Researcher: The target is the minor capsid protein from Enterococcus: MLIQKPPKETLIEEFDYREFLGEGDYNKPRYGESIKVKSVRIDRTPKYTFGSQGKQILFNATVFCYVGLTTPLPEFKEQDMLIFDGREHTVVSAAVFKEPYVDQIYSYEIGVI

The starting antibody Fv, numbered sequentially along each chain, is: VH: EVQLQQSGPVLVKPGASVKISCKASGYTLTGSIMHWVRQSNGKSLEWIGRIYPNNGVTSYKHNFKDKASLTVDKSSSTAYMELHSLTSEDSAVYYCARRSLRYWGQGTTLTVSS VL: QAVVTQESALTTSPGETVTLTCRSSTGAVTTSYFPNWVQEKPDHLFTGLIAGTSTRNPGVPARFSGSLIGDKAALTITGAQTEDEAIYFCALSPNLLYVFGGGTKLTVL

Modeller: Every structure and effect on binding here comes from computation, not experiment.

Researcher: Suppose light F34N and light P58T were present. Would this be a poorer binder?

Modeller: Yes, a far poorer one is predicted. Light F34 in CDR-L1 rests against target P74, and light P58 in CDR-L2 against target L21 and R30. The variant has no reliable pose. Polar replacements may weaken that packing, but their effects can't be separated.

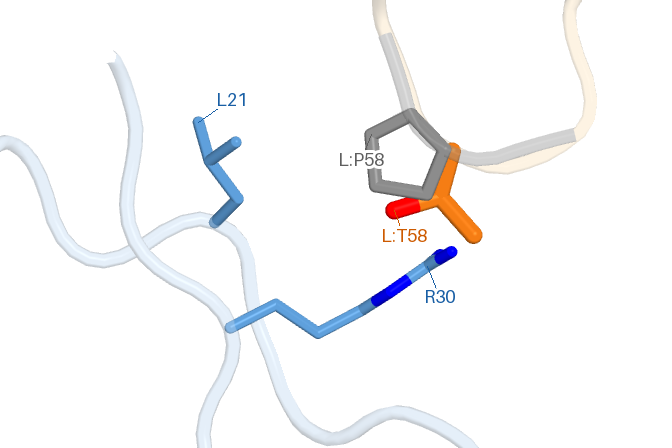
Light P58T is overlaid on the earlier pose near target L21 and R30, with the old side chain gray, the new orange and the target blue. Only one of the repeated predictions is pictured each time, with dashes for its possible hydrogen bonds; the text follows the consensus of the predictions, so the two can differ.

Researcher: Is heavy S100A tolerated without loss of affinity?

Modeller: No, predicted affinity falls sharply. This CDR-H3 serine only grazes target E75, and the variant can't be placed confidently, so contacts don't explain the loss. Perhaps the hydroxyl supports the loop's shape.

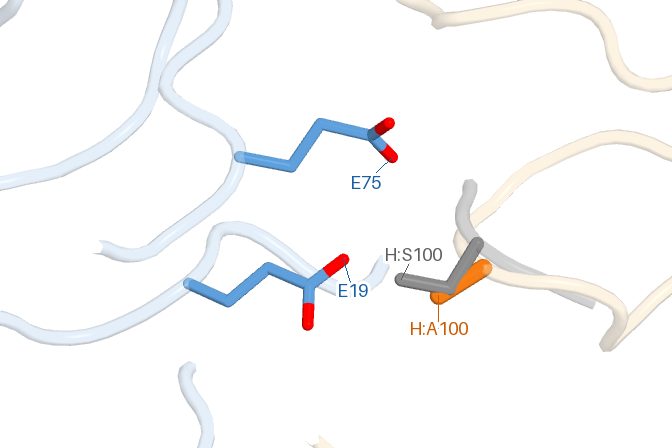
Heavy S100A is overlaid on the earlier pose near target E19 and E75.

Researcher: Would heavy T58Q with light L96V be expected to raise or lower binding?

Modeller: Lower it, most likely. Heavy T58 in CDR-H2 brushes target K98 and D103, while light L96 in CDR-L3 meets target V67 and L73. Valine may be too short for that hydrophobic patch, but the new pose is uncertain and either substitution could be responsible.

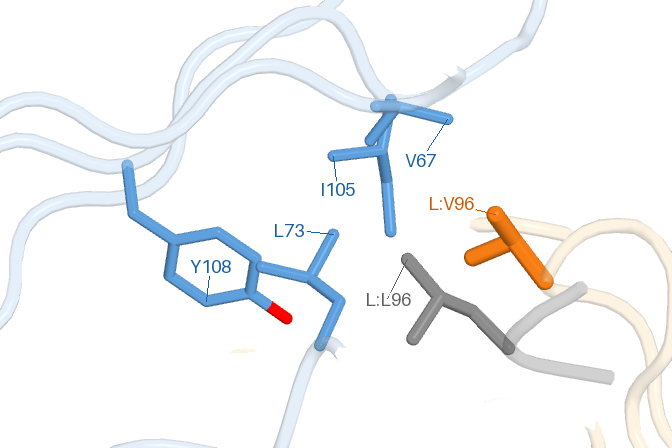
Light L96V is shown with target V67, L73, I105 and Y108.

Researcher: Can I order heavy T58R with light S54T without worrying about losing binding?

Modeller: No, modelled binding drops steeply. Light S54 in CDR-L2 hydrogen-bonds to target E33. Threonine's extra methyl could crowd that bond, or the arginine could be repelled by target K98. No dependable pose settles it.

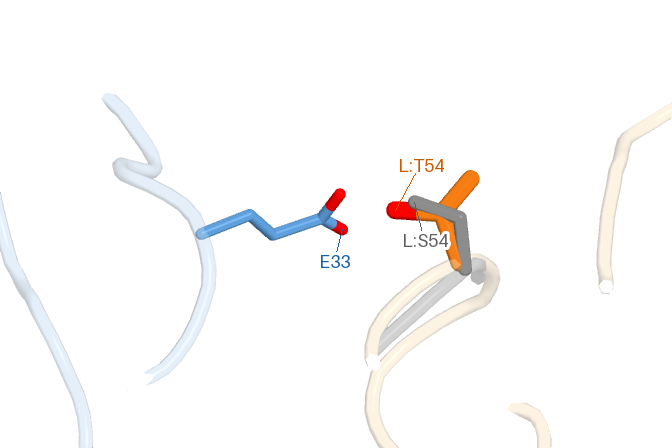
Light S54T is overlaid on the earlier pose near target E33.

Researcher: Hypothetically, would heavy Y52I make binding worse or better?

Modeller: Much worse, by prediction. This CDR-H2 tyrosine lies against target V96, I105 and Y108, hydrogen-bonding to the last. The new contacts are unresolved, but losing both ring and hydroxyl plausibly explains the drop.

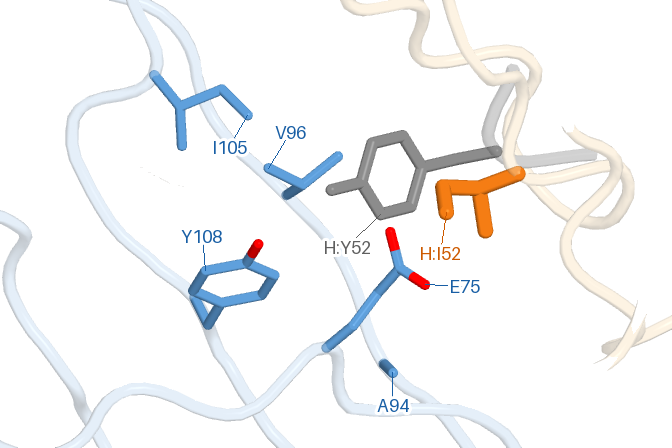
Heavy Y52I is overlaid on the earlier pose near target V96, I105 and Y108.

Researcher: Suppose light F34L were present. Would binding suffer?

Modeller: No, it is predicted to improve, and this becomes the working design. The ring's packing on target P74 gives way to glancing contacts with target I35, P72, L73 and P74. Heavy S59 now reaches target I105, light T31 reaches target I35, and the light T53 backbone bonds to target E33, although packing on target K77 and L21 is reduced. A smaller hydrophobic residue may let the neighbouring loops settle better.

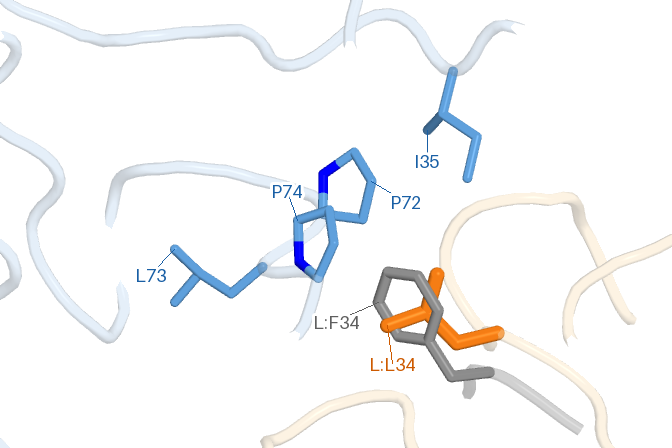
Light F34L is shown with target I35, P72, L73 and P74.

Researcher: Is light T55S tolerated on that background?

Modeller: No, computed affinity drops. The CDR-L2 threonine sits against target L21 and G32 and hydrogen-bonds to both the side chain and backbone of target E33. Serine retains only bonding to that backbone, and the new packing at target I105 and I35 disappears. The methyl may help seat the loop.

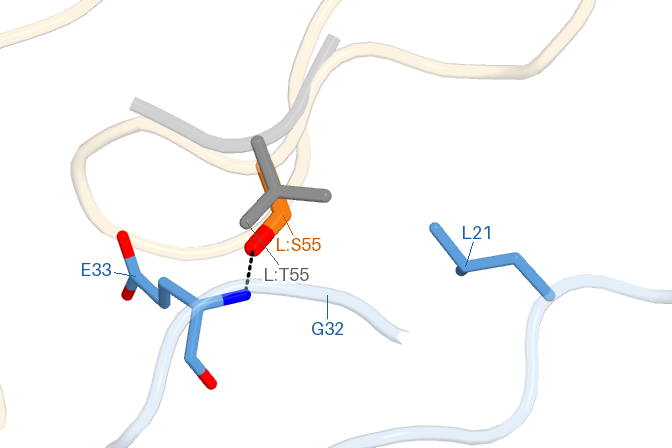
Light T55S is shown with target L21, G32 and E33.

Researcher: Relative to the working design, would heavy I33T with light T55S raise or lower binding?

Modeller: Lower it greatly, the prediction says, leaving no trustworthy pose. Heavy I33 in CDR-H1 leans on target E75, and threonine offers less nonpolar surface. That may add to the cost of light T55S.

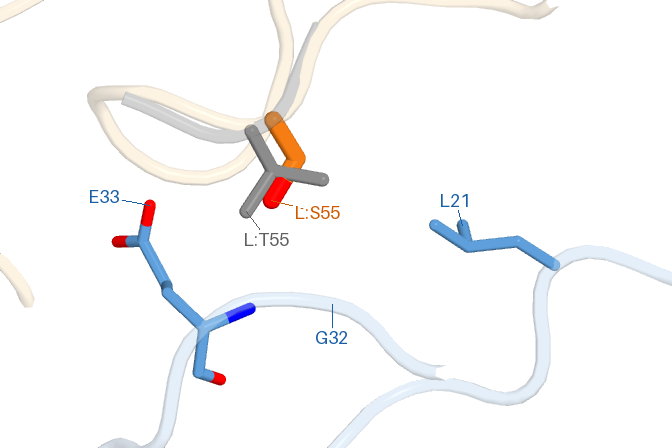
Light T55S is overlaid on the earlier pose near target L21, G32 and E33.

Researcher: Can I order heavy G31M with light S32Q without risking binding?

Modeller: Yes, predicted binding holds about steady, though neither is kept. In CDR-H1, glycine skims target K77, whereas methionine finds no lasting contact. In CDR-L1, glutamine meets target P72 as serine does, while light T31 loses target I35. The extra length seems to add little.

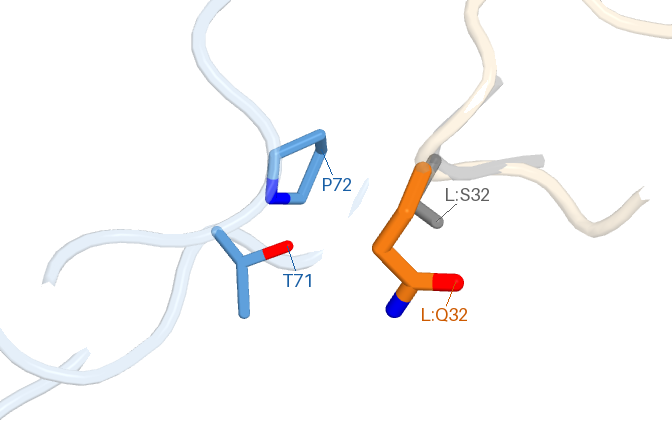
Light S32Q is shown with target T71 and P72.

Researcher: Hypothetically, would heavy I33T with light S54D bind worse or better?

Modeller: Far worse, as modelled. Heavy T33 still contacts target E75, but light D54 loses serine's hydrogen bonds to target E33, and the light T53 bond goes too. Repulsion between carboxylates is plausible, though neither substitution is isolated.

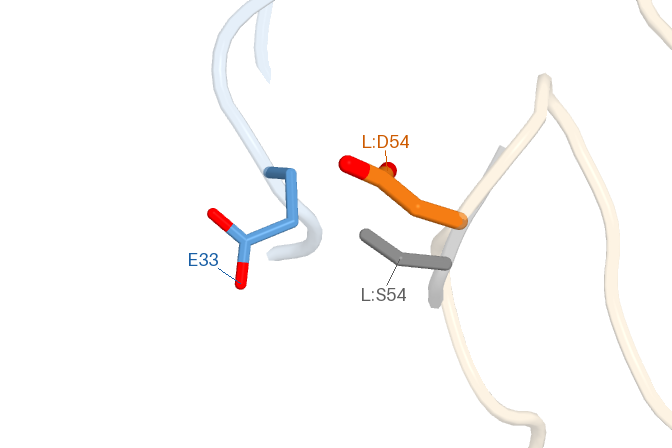
Light S54D is shown with target E33.

Researcher: Suppose heavy L29F and light L34F were present. Would the binder be poorer?

Modeller: Yes, much poorer by prediction, with no clear pose. Restoring the light-chain ring presumably undoes leucine's benefit near target P74. Heavy L29 has no stable target contact, so any further harm may come through the shape of CDR-H1.

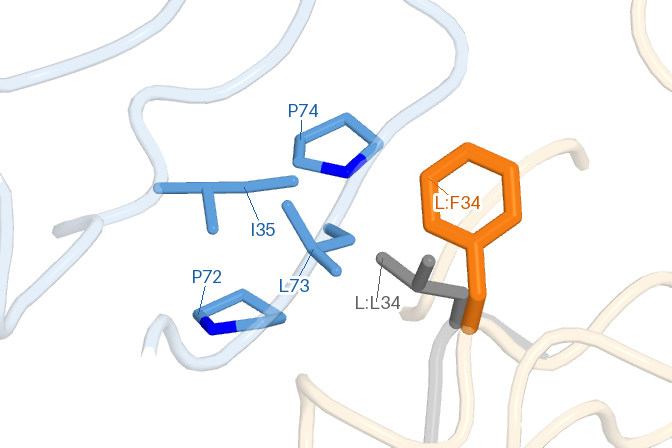
Light L34F is overlaid on the earlier pose near target I35, P72, L73 and P74.

Researcher: Is heavy I33Y with light S54N tolerated?

Modeller: No, a large affinity loss is predicted. Tyrosine may be too bulky beside target E75, and asparagine may not reproduce serine's bonds to target E33. Without a reliable pose, both remain guesses.

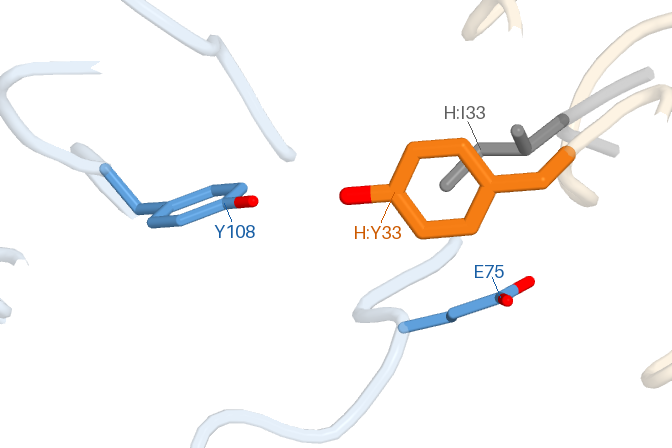
Heavy I33Y is overlaid on the earlier pose near target E75 and Y108.

Researcher: Would heavy S32Y with light P94F be expected to raise or lower binding?

Modeller: Raise it, most likely, and both join the working design. Neither original residue contacts the target steadily. Heavy Y32 in CDR-H1 now lies against target K77, and aromatic rings suit lysine's long, charged side chain. Heavy R99 gains a salt bridge to target E19 and a bond to the target E75 backbone, while some contacts with target V96, I35 and P72 go. Light F94 in CDR-L3 makes no lasting contact, but could contribute indirectly.

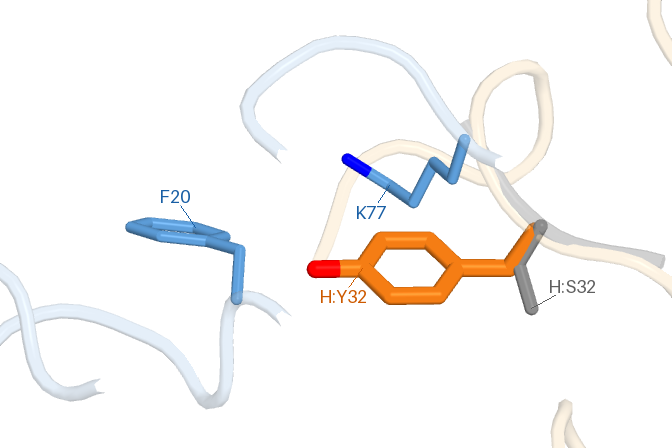
Heavy S32Y is shown with target F20 and K77.

Researcher: Can I order heavy R102G with light L34Y and keep binding?

Modeller: No, expect a steep drop. Glycine removes the CDR-H3 arginine's salt bridge to target E19 and its packing on target L21. Tyrosine may crowd leucine's place against target P72. The pose is uncertain, as is each substitution's share.

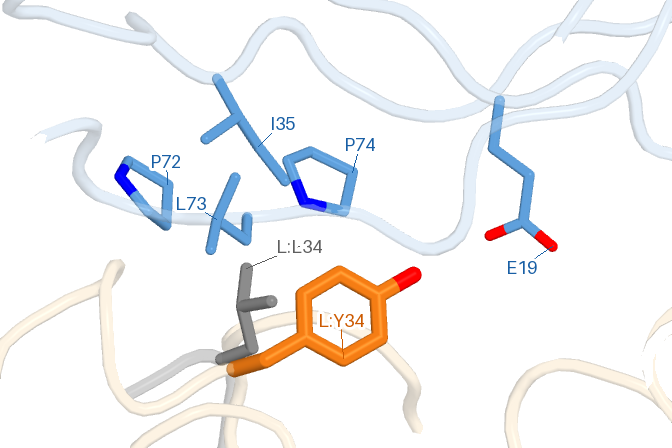
Light L34Y is overlaid on the earlier pose near target I35, P72, L73 and P74.

Researcher: Hypothetically, would heavy V57L with light L34D make binding worse or better?

Modeller: Far worse in the model, and the pose changes. Heavy V57 in CDR-H2 contacts target V96 and K98, whereas leucine lands on target I57, L58, V92 and I113. Light D34 ends up near the like-charged target E78. Charge may suit the original proline patch poorly, but the larger heavy residue could matter too.

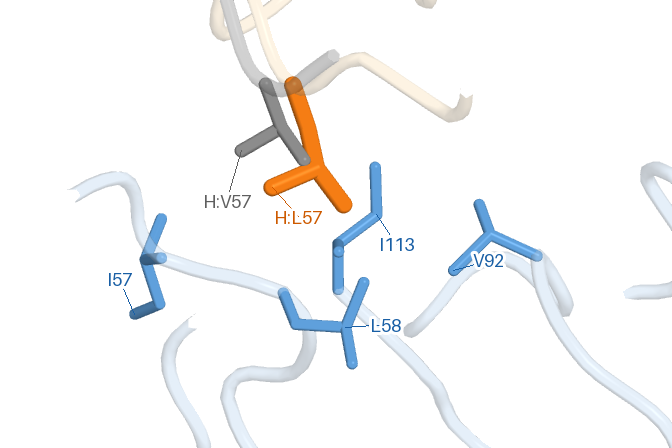
Heavy V57L is shown near target I57, L58, V92 and I113, with the old binder overlaid on the new pose.

Researcher: Suppose light S32D and light T55S were present. Would binding be poorer?

Modeller: No, better binding is predicted, and both are kept. Light D32 packs against target T71 where serine hydrogen-bonds. Light S55 preserves threonine's contacts with target G32 and the E33 backbone, while light S54 loses its bond to target E33. These contacts don't explain the gain. Light T55S hurts alone on the earlier background, so its partner or the changed surroundings may matter.

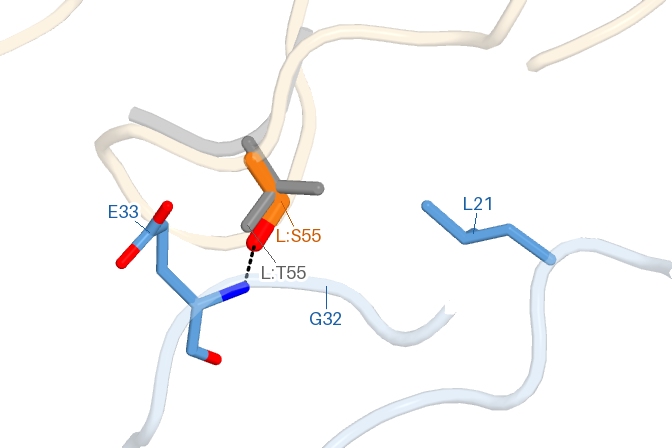
Light T55S is shown with target L21, G32 and E33.

Researcher: Which design is best overall?

Modeller: The one with heavy S32Y and light S32D, F34L, T55S and P94F, which has a confident pose and is predicted to bind far better than the start: VH: EVQLQQSGPVLVKPGASVKISCKASGYTLTGYIMHWVRQSNGKSLEWIGRIYPNNGVTSYKHNFKDKASLTVDKSSSTAYMELHSLTSEDSAVYYCARRSLRYWGQGTTLTVSS VL: QAVVTQESALTTSPGETVTLTCRSSTGAVTTDYLPNWVQEKPDHLFTGLIAGTSSRNPGVPARFSGSLIGDKAALTITGAQTEDEAIYFCALSFNLLYVFGGGTKLTVL

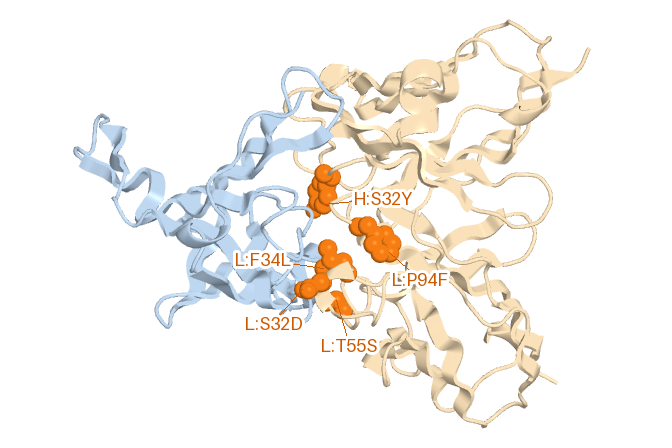
The final complex shows the target pale blue, the binder pale orange and the changed side chains as orange spheres.

Researcher: What does this target want from a binder?

Modeller: The predictions favor positive charges and hydrogen-bond donors at two glutamates: heavy H35, R50 and S100 and light Y98 around target E75, and heavy R99, S100 and R102 at target E19. They favor tyrosine at heavy 52 against target V96, I105 and Y108, flanked by hydrophobic heavy V57 and light L96, and leucine over phenylalanine at light 34, near the target prolines. The best design also places heavy Y32 on target K77 and small hydroxyl residues at light 54 and 55, near target E33.

They argue directly against heavy Y52I and S100A. Evidence from paired substitutions also cautions against replacing heavy I33, heavy R102 or light S54, and against polar or charged residues at light 34.